Reshaping a minibinder against a Pelagicoccus GAF domain

The surface this binder covers, on a GAF domain-containing protein from Pelagicoccus, is a patch of short strands edged by helices and loops. It mixes exposed aromatic rings with acidic side chains. Every structure and binding outcome here is computed, and none has been measured.

Target: MNENYLPTDSSVLNDPKRLEAIANLGLFSEEVRKSLDGITERAAVRFNLPVSLVTAVLHDTQFFVSSYGLEAGWLADARGTPIEWSFCRFAVEERREFVVGVPGAEERVRGNPLVTEGLIGCYAGVPLISTSGNALGTLCVIGPKVRVFAEDEIQELKRLGEMAVREIERLAQLGN

Starting binder: SMSIAELKKMAPKAIADLEREIEALDDDSDDGGISEKQFDNFSEYLDFKLNLWKKVKKFLKKL

Computed backbone of the complex, before any changes:
């Protein structure tokens, strides 16, 4: 881990116990990605939005564990972003959903290059909380245009996120 | 939070630092102090970050 680069002062993002828990889940494996691809697809279809991700939120970056519908180009190739561009970090830090129907109106994200370059026009994400209580990242859905998110949609996203956590932890136990 | 200008300066430094870390890890791999699983996970993590920063650097040049 590059301990000399700490782009945020967030105690949640920088928590060594949280980061070690993430590191031990085998999230870079193709087996984990394939197991989660059905969940990201189901989330995107349920919201009628083109993109869904399962993200792992680290202290300096976020990693796309699984992605559905991610537009071709550098984000798909990079499989992540610097933490400075993460919407998901806010769900992790606050341990609750982060829902942005109009990114230009949300002070924390309106200057984000992913917003100003037109890559994110709406976002809804729920934190992935492990059974040990660590906020690992998110299950999220993303679209190119502003959107209102209904409460029943957010509740379904939470249920899908719980499924994602169960799959991640099941596979981690099998790999031990 | 870093501005775009700050990220443009940071990306080459991050790449250089990661290349050194990866080279050092290959030299020290699995000689009795690190399990094969710990080494593989850390190597994958460094490889991800290196690839990410290379892509970010390219994207930032277009801004």
């Amino acid at each position: 881990m590059n301990e000399n680069y700490l782009p945020t002062d967030s105690s949640v993002l920088n928590d060594p116990k949280r980061l070690e828990a993430i590191a031990n889940l085998g999230l870079f494996s193709e087996e984990v990605r394939k197991s989660l691809d059905g969940i990201t697809e189901r989330a995107a279809v349920r919201f009628n939005l083109p993109v869904s991700l399962v993200t792992a939120v680290l202290h300096d970056t976020q990693f796309f564990v699984s992605s559905y519908g991610l537009e071709a180009g550098w984000l798909a190739d990079a499989r992540g972003t610097p933490i400075e561009w993460s919407f998901c970090r806010f769900a992790v830090e606050e341990r609750r959903e982060f829902v942005v129907g109009v990114p230009g109106a949300e002070e924390r994200v309106r200057g984000n290059p992913l917003v100003t370059e037109g890559l994110i026009g709406c976002y809804a994400g729920v934190p992935l909380i492990s059974t040990s209580g660590n906020a690992l990242g998110t299950l999220c859905v993303i679209g190119p245009k502003v959107r209102v998110f209904a409460e029943d949609e957010i509740q379904e996203l939470k249920r899908l996120g719980e499924m994602a956590v169960r799959e991640i932890e099941r596979l981690a136990q099998l790999g031990n | 939070s870093m501005s775009i200008a700050e990220l443009k300066k940071m990306a080459p430094k991050a790449i250089a630092d990661l290349e050194r870390e990866i080279e050092a890890l290959d030299d020290d791999s699995d000689d009795g102090g690190i399990s094969e699983k710990q080494f593989d996970n850390f190597s994958e993590y460094l490889d991800f970050k290196l690839n990410l920063w290379k892509k970010v650097k390219k994207f930032l040049k277009k801004l």

The 63-residue binder lays its second helix across the patch, from the target's Phe28 past Asp60 to Trp74 and Trp85. Its first helix reaches the target's Tyr5 and Glu84. Each trial makes replacements in the running best binder and is compared with it.

Trial 1. What does p.Leu52Ile do in the second helix? Result: Predicted binding is far weaker, and the starting design stays. Leu52 rests on the target's Thr61, Gly80, Thr81 and Pro82, whereas the isoleucine variant cannot be placed on the target with confidence. Isoleucine branches closer to the backbone, which may suit both the helix and this surface less well.

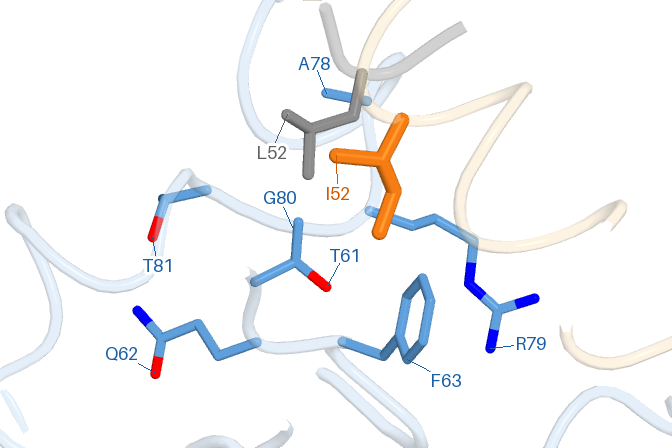
The site of p.Leu52Ile near the target's Thr61, Gly80 and Thr81, with the old side chain gray, the new one orange and target residues blue. Dashes in these pictures mark polar contacts in a single prediction; the text follows the consensus of the predictions, so the two can differ.

Trial 2. How does p.Ser1Gln/p.Phe42Glu/p.Lys49Arg fare? Result: Computed binding goes down, so the set is dropped. Arg49 keeps lysine's salt bridge to the target's Asp60, position 1 only grazes the target, and neither residue at 42 makes steady contact. Elsewhere, binder Asn51 loses its hydrogen bond to the target's Asp77 backbone, and Leu52 and Val56 lose some packing. No single replacement can be blamed.

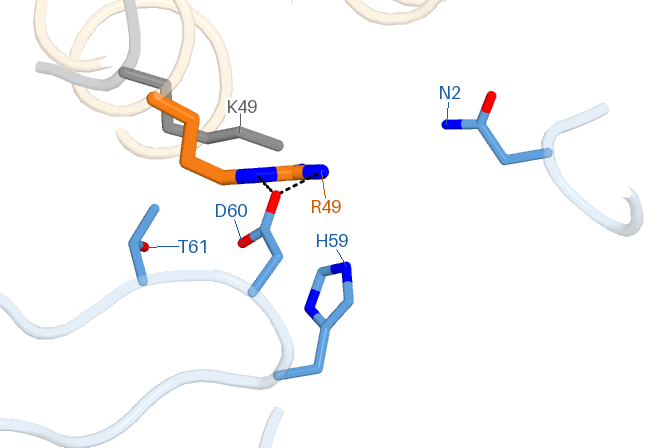
The p.Lys49Arg replacement beside the target's His59, Asp60 and Thr61.

Trial 3. What follows from p.Met10Lys/p.Tyr45Met? Result: Predicted binding is stronger, and this becomes the running best. In the first helix, position 10 trades packing on the target's Tyr5 for a salt bridge to its Glu84. In the second, flexible Met45 covers the target's Phe28 and Leu58, as tyrosine did. The new charge pair or an easier nonpolar fit could each contribute.

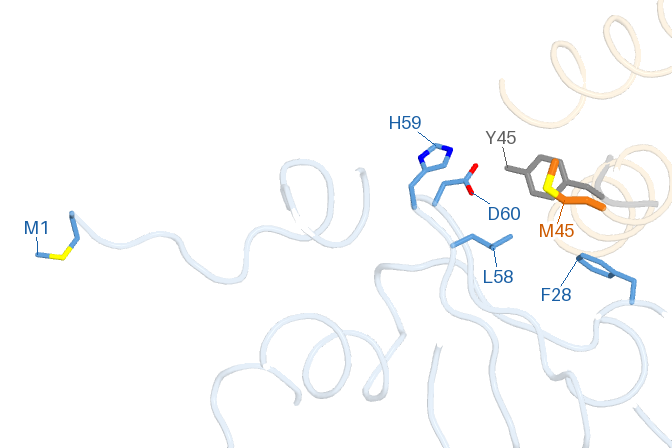
The p.Tyr45Met replacement with the target's Phe28 and Leu58.

Trial 4. Where does p.Leu7Tyr/p.Lys49Glu/p.Phe59His lead? Result: This is a poorer predicted binder and is set aside. Tyr7 adds contact with the target's Pro82 and a hydrogen bond to its Trp85. Glu49 hydrogen-bonds to the target's Thr61 but gives up the Asp60 salt bridge, while His59 keeps only Trp74 of the two target tryptophans that phenylalanine touched. An acid near an acid and reduced aromatic packing are both plausible costs.

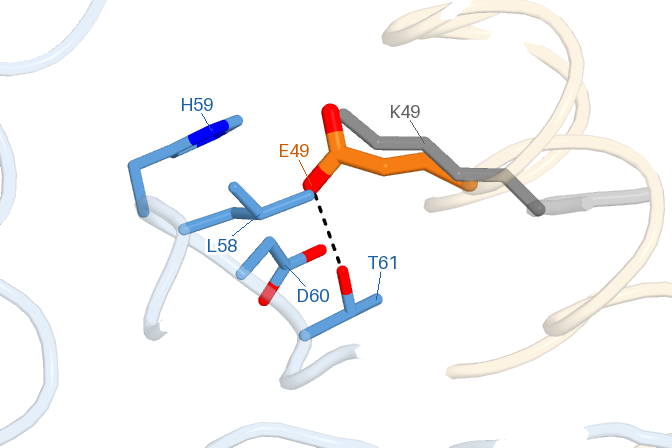
The p.Lys49Glu replacement with the target's Leu58, Asp60 and Thr61.

Trial 5. Does p.Leu7Phe/p.Phe59Tyr make a difference? Result: Predicted binding is about the same, and neither replacement is kept. Phe7 retains leucine's contacts with the target's Glu84 and Trp85 and adds Pro82. Near the end of the second helix, Tyr59 still meets the target's Trp74 and Trp85, so its hydroxyl appears to be tolerated.

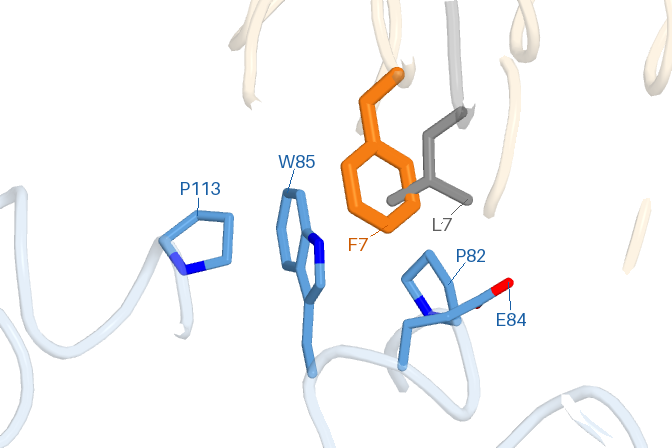
The p.Leu7Phe replacement with the target's Pro82, Glu84 and Trp85.

Trial 6. What about p.Lys49Arg alone? Result: It is predicted to strengthen binding and joins the running best. Arginine keeps the salt bridge to the target's Asp60, adds a hydrogen bond to its His59 and lies against its Leu58. Binder Trp53 also gains a hydrogen bond to Asp60. Arginine's broad charged tip probably engages more of this loop than lysine can. The loss in trial 2 may therefore reflect the accompanying replacements or the earlier background.

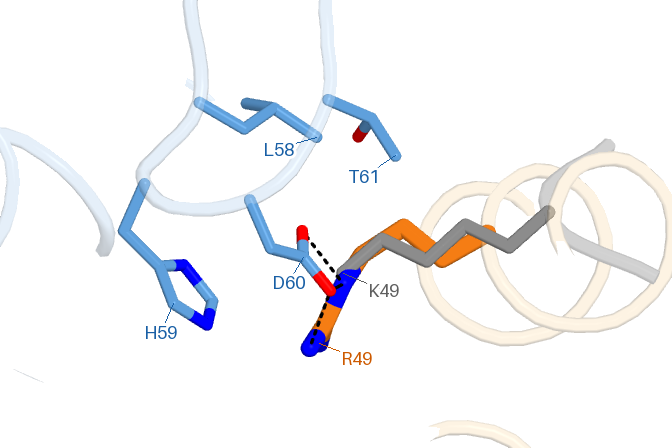
The p.Lys49Arg replacement with the target's Leu58, His59 and Asp60.

Trial 7. How does the second helix take p.Val56Phe? Result: Computed binding goes down sharply, and valine stays. Val56 touches the target's Trp74 and Pro82, and the larger ring also reaches Trp85. However, binder Trp53 loses its hydrogen bond to the target's Asp60 and its packing on Asp60 and Thr61. The extra bulk may shift the helix away from that loop.

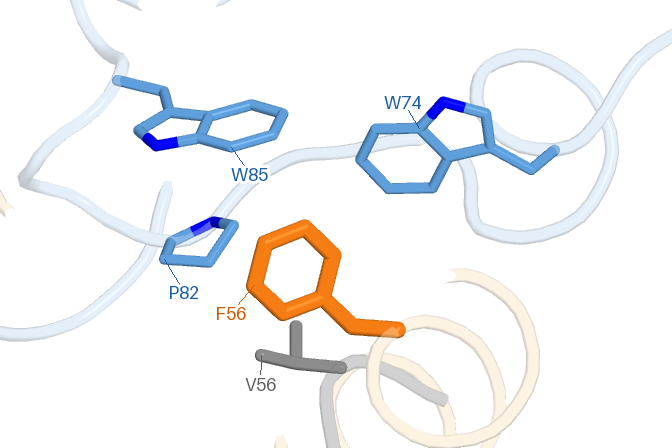
The p.Val56Phe replacement with the target's Trp74, Pro82 and Trp85.

Trial 8. What comes of p.Glu44Gln/p.Met45His/p.Phe48Tyr? Result: The variant is a much poorer predicted binder and is discarded. Gln44 stays on the target's Phe28, but His45 loses the contact methionine had with that ring. Tyr48 hydrogen-bonds to the backbone of the target's Gln62 and Arg79, while giving up packing on Gln62 and Gly80. Polar groups at 45 and 48 may suit this greasy patch poorly, though their effects are not separated.

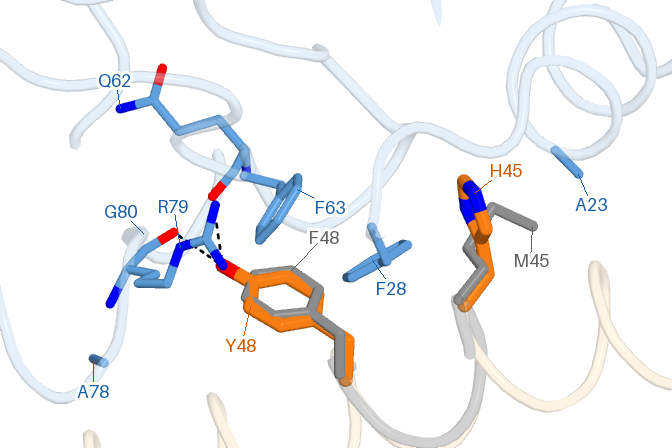
The p.Phe48Tyr and p.Met45His replacements with the target's Phe28, Gln62, Phe63 and Arg79.

Trial 9. What is the effect of p.Pro12Glu/p.Lys13Tyr/p.Glu44Leu? Result: The set is expected to help binding, and all three are carried forward. Leu44 offers the target's Phe28 a nonpolar partner in place of an acid. Tyr13 reaches the target's Tyr5, where lysine made no steady contact. Position 12 stays off the interface, but removing proline may steady the first helix. The credit belongs to the group.

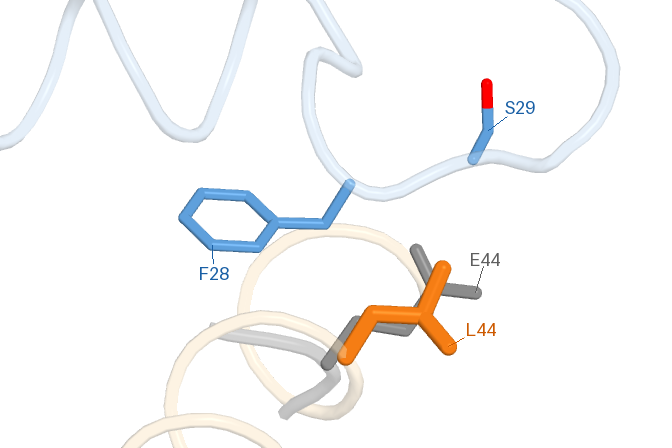
The p.Glu44Leu replacement beside the target's Phe28 and Ser29.

Trial 10. What does p.Leu7Phe do by itself? Result: Computed binding holds roughly level, so leucine remains. Leu7 now touches only the target's Trp85, and phenylalanine adds Pro82 and Glu84. Binder Met2 meanwhile loses its contact with that glutamate, so the ring may largely redistribute the packing.

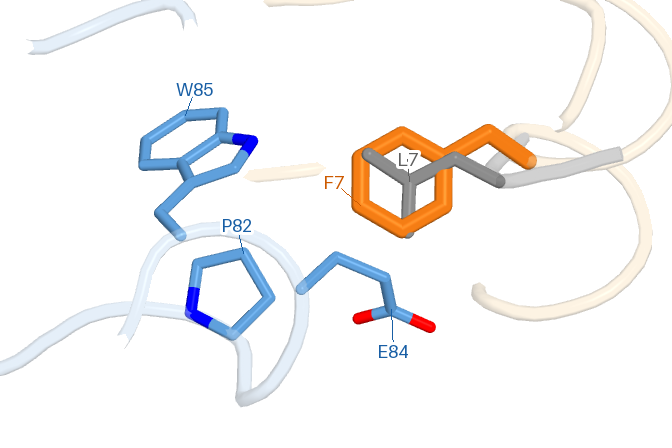
The p.Leu7Phe replacement near the target's Pro82, Glu84 and Trp85.

Trial 11. How does p.Met2Pro/p.Lys37Arg/p.Phe59Tyr compare? Result: Predicted binding hardly changes, and the running best stands. Pro2 keeps methionine's contact with the target's Glu84, and Tyr59 keeps both target tryptophans. In the second helix, Lys37 hydrogen-bonds to the target's Asn176 and the backbone of its Ala172 and Gly175, whereas Arg37 only rests on Gly175. Those bonds, at the target's chain end, may be worth little.

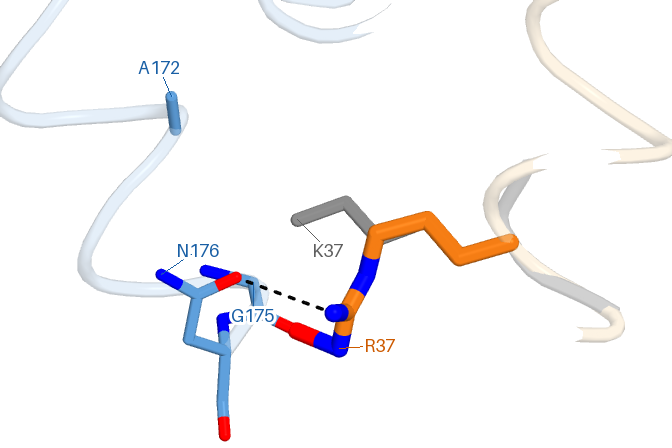
The p.Lys37Arg replacement with the target's Ala172, Gly175 and Asn176.

Trial 12. What happens with p.Lys37Thr/p.Asn41Phe/p.Phe42Leu? Result: Together they are predicted to weaken binding greatly, and none is kept. Thr37 loses steady contact with the target's chain end, and Leu42 gives up the target's Ala23. Phe41 lies on the target's Ala23 and Phe28, where asparagine only skimmed the surface. Binder Met45 also loses Ala23, hinting at crowding by the new ring. Since trial 11 shed the Lys37 hydrogen bonds without evident cost, their loss alone is an unlikely explanation.

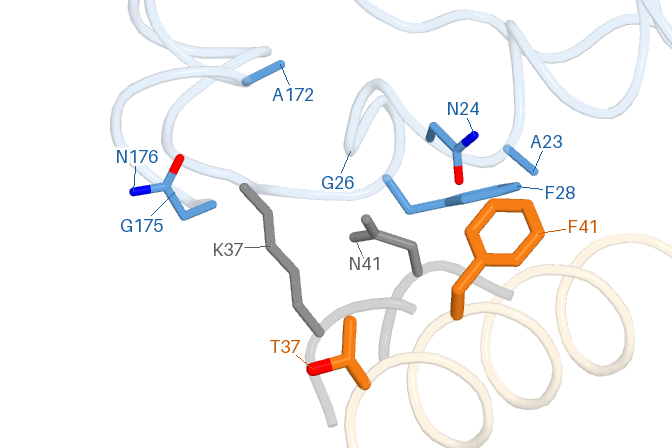
The p.Asn41Phe and p.Lys37Thr replacements with the target's Ala23, Phe28, Gly175 and Asn176.

Trial 13. Does p.Ser1Met matter at the binder's tip? Result: It is expected neither to help nor to hurt binding appreciably, and serine stays. Methionine reaches the target's Asn112, where serine had no steady partner. A contact from a presumably mobile terminus may add little.

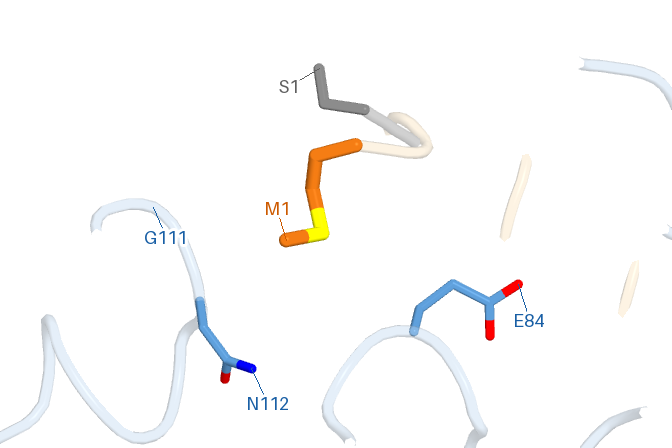
The p.Ser1Met replacement with the target's Gly111 and Asn112.

Trial 14. And p.Met2Pro alone? Result: Predicted binding is essentially unchanged, so it is not adopted. Both side chains lie against the target's Glu84, suggesting that this loop position does not need methionine's length.

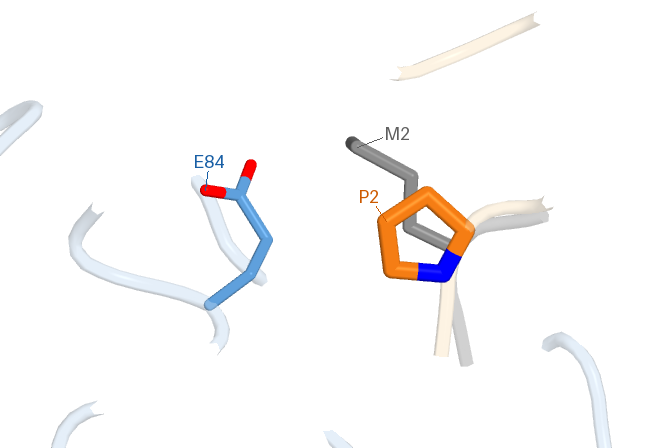
The p.Met2Pro replacement beside the target's Glu84.

Trial 15. What does the pairing p.Leu7Phe/p.Lys37Arg bring? Result: Computed binding stays about where it was, as does the running best. Phe7 again spreads from the target's Trp85 onto Pro82 and Glu84. Arg37 again trades lysine's hydrogen bonds for simple contact with the target's Gly175. Both positions appear to allow some latitude.

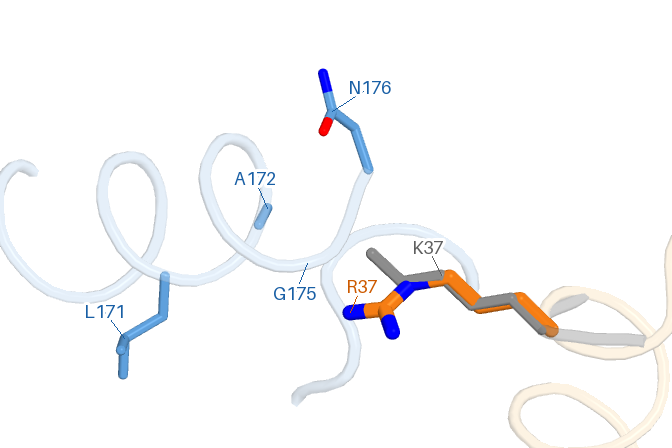
The p.Lys37Arg replacement near the target's Ala172, Gly175 and Asn176.

Trial 16. How does the interface respond to p.Phe48Asn/p.Trp53Tyr? Result: Predicted binding is much weaker, and the pair is dropped. Small, polar Asn48 retains the target's Phe28 and Phe63 but loses Thr61, Gln62 and Gly80. Tyr53 still hydrogen-bonds to the target's Asp60, yet misses Pro82, which tryptophan covered. Binder Arg49 also loses its hydrogen bond to the target's His59. Shrinking two central side chains probably leaves the interface underfilled, though either could dominate.

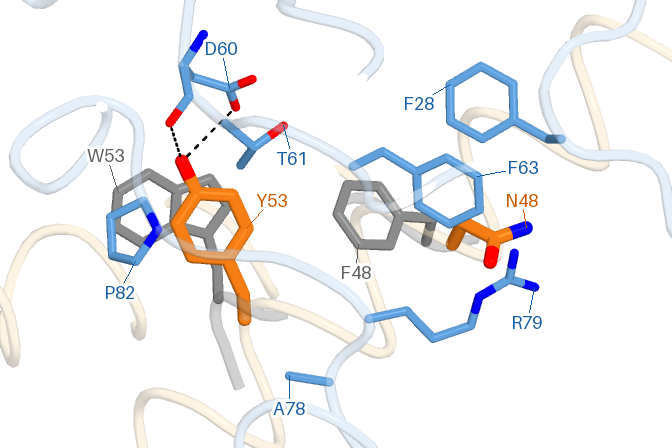
The p.Phe48Asn and p.Trp53Tyr replacements with the target's Phe28, Asp60, Phe63 and Pro82.

The best design overall comes from trial 9 and carries p.Met10Lys/p.Pro12Glu/p.Lys13Tyr/p.Glu44Leu/p.Tyr45Met/p.Lys49Arg. It is a far better predicted binder than the start, with a confidently modelled interface.

Final binder: SMSIAELKKKAEYAIADLEREIEALDDDSDDGGISEKQFDNFSLMLDFRLNLWKKVKKFLKKL

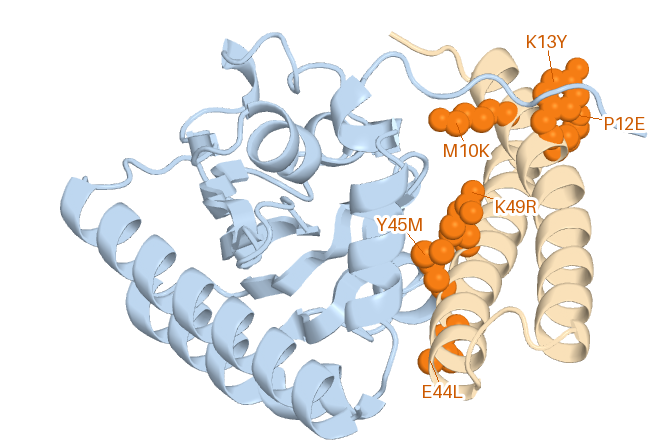
The whole final complex, with the target pale blue, the binder pale orange and side chains that differ from the start as orange spheres.

For this target, the predictions favor a second helix with a closely fitted, mostly nonpolar face. Binder Leu44, Met45 and Phe48 surround the target's Phe28. Leu52 sits on the target's Gly80 and Thr81, compact Val56 meets its Trp74 and Pro82, and phenylalanine or tyrosine at 59 spans its Trp74 and Trp85.

They also favor positive charges facing the target's acids: Arg49 at Asp60, supported by binder Trp53, and probably Lys10 at Glu84. Binder Tyr13 adds packing on the target's Tyr5. Of the retained replacements, only Arg49 was tested alone. Binder positions 1, 2, 7 and 37 accept some variation with little predicted effect.

The clearest things to avoid are isoleucine at 52 and phenylalanine at 56. Combined replacements also argue, less directly, against polar side chains at 45 and 48, an acid at 49 and a bulky ring at 41.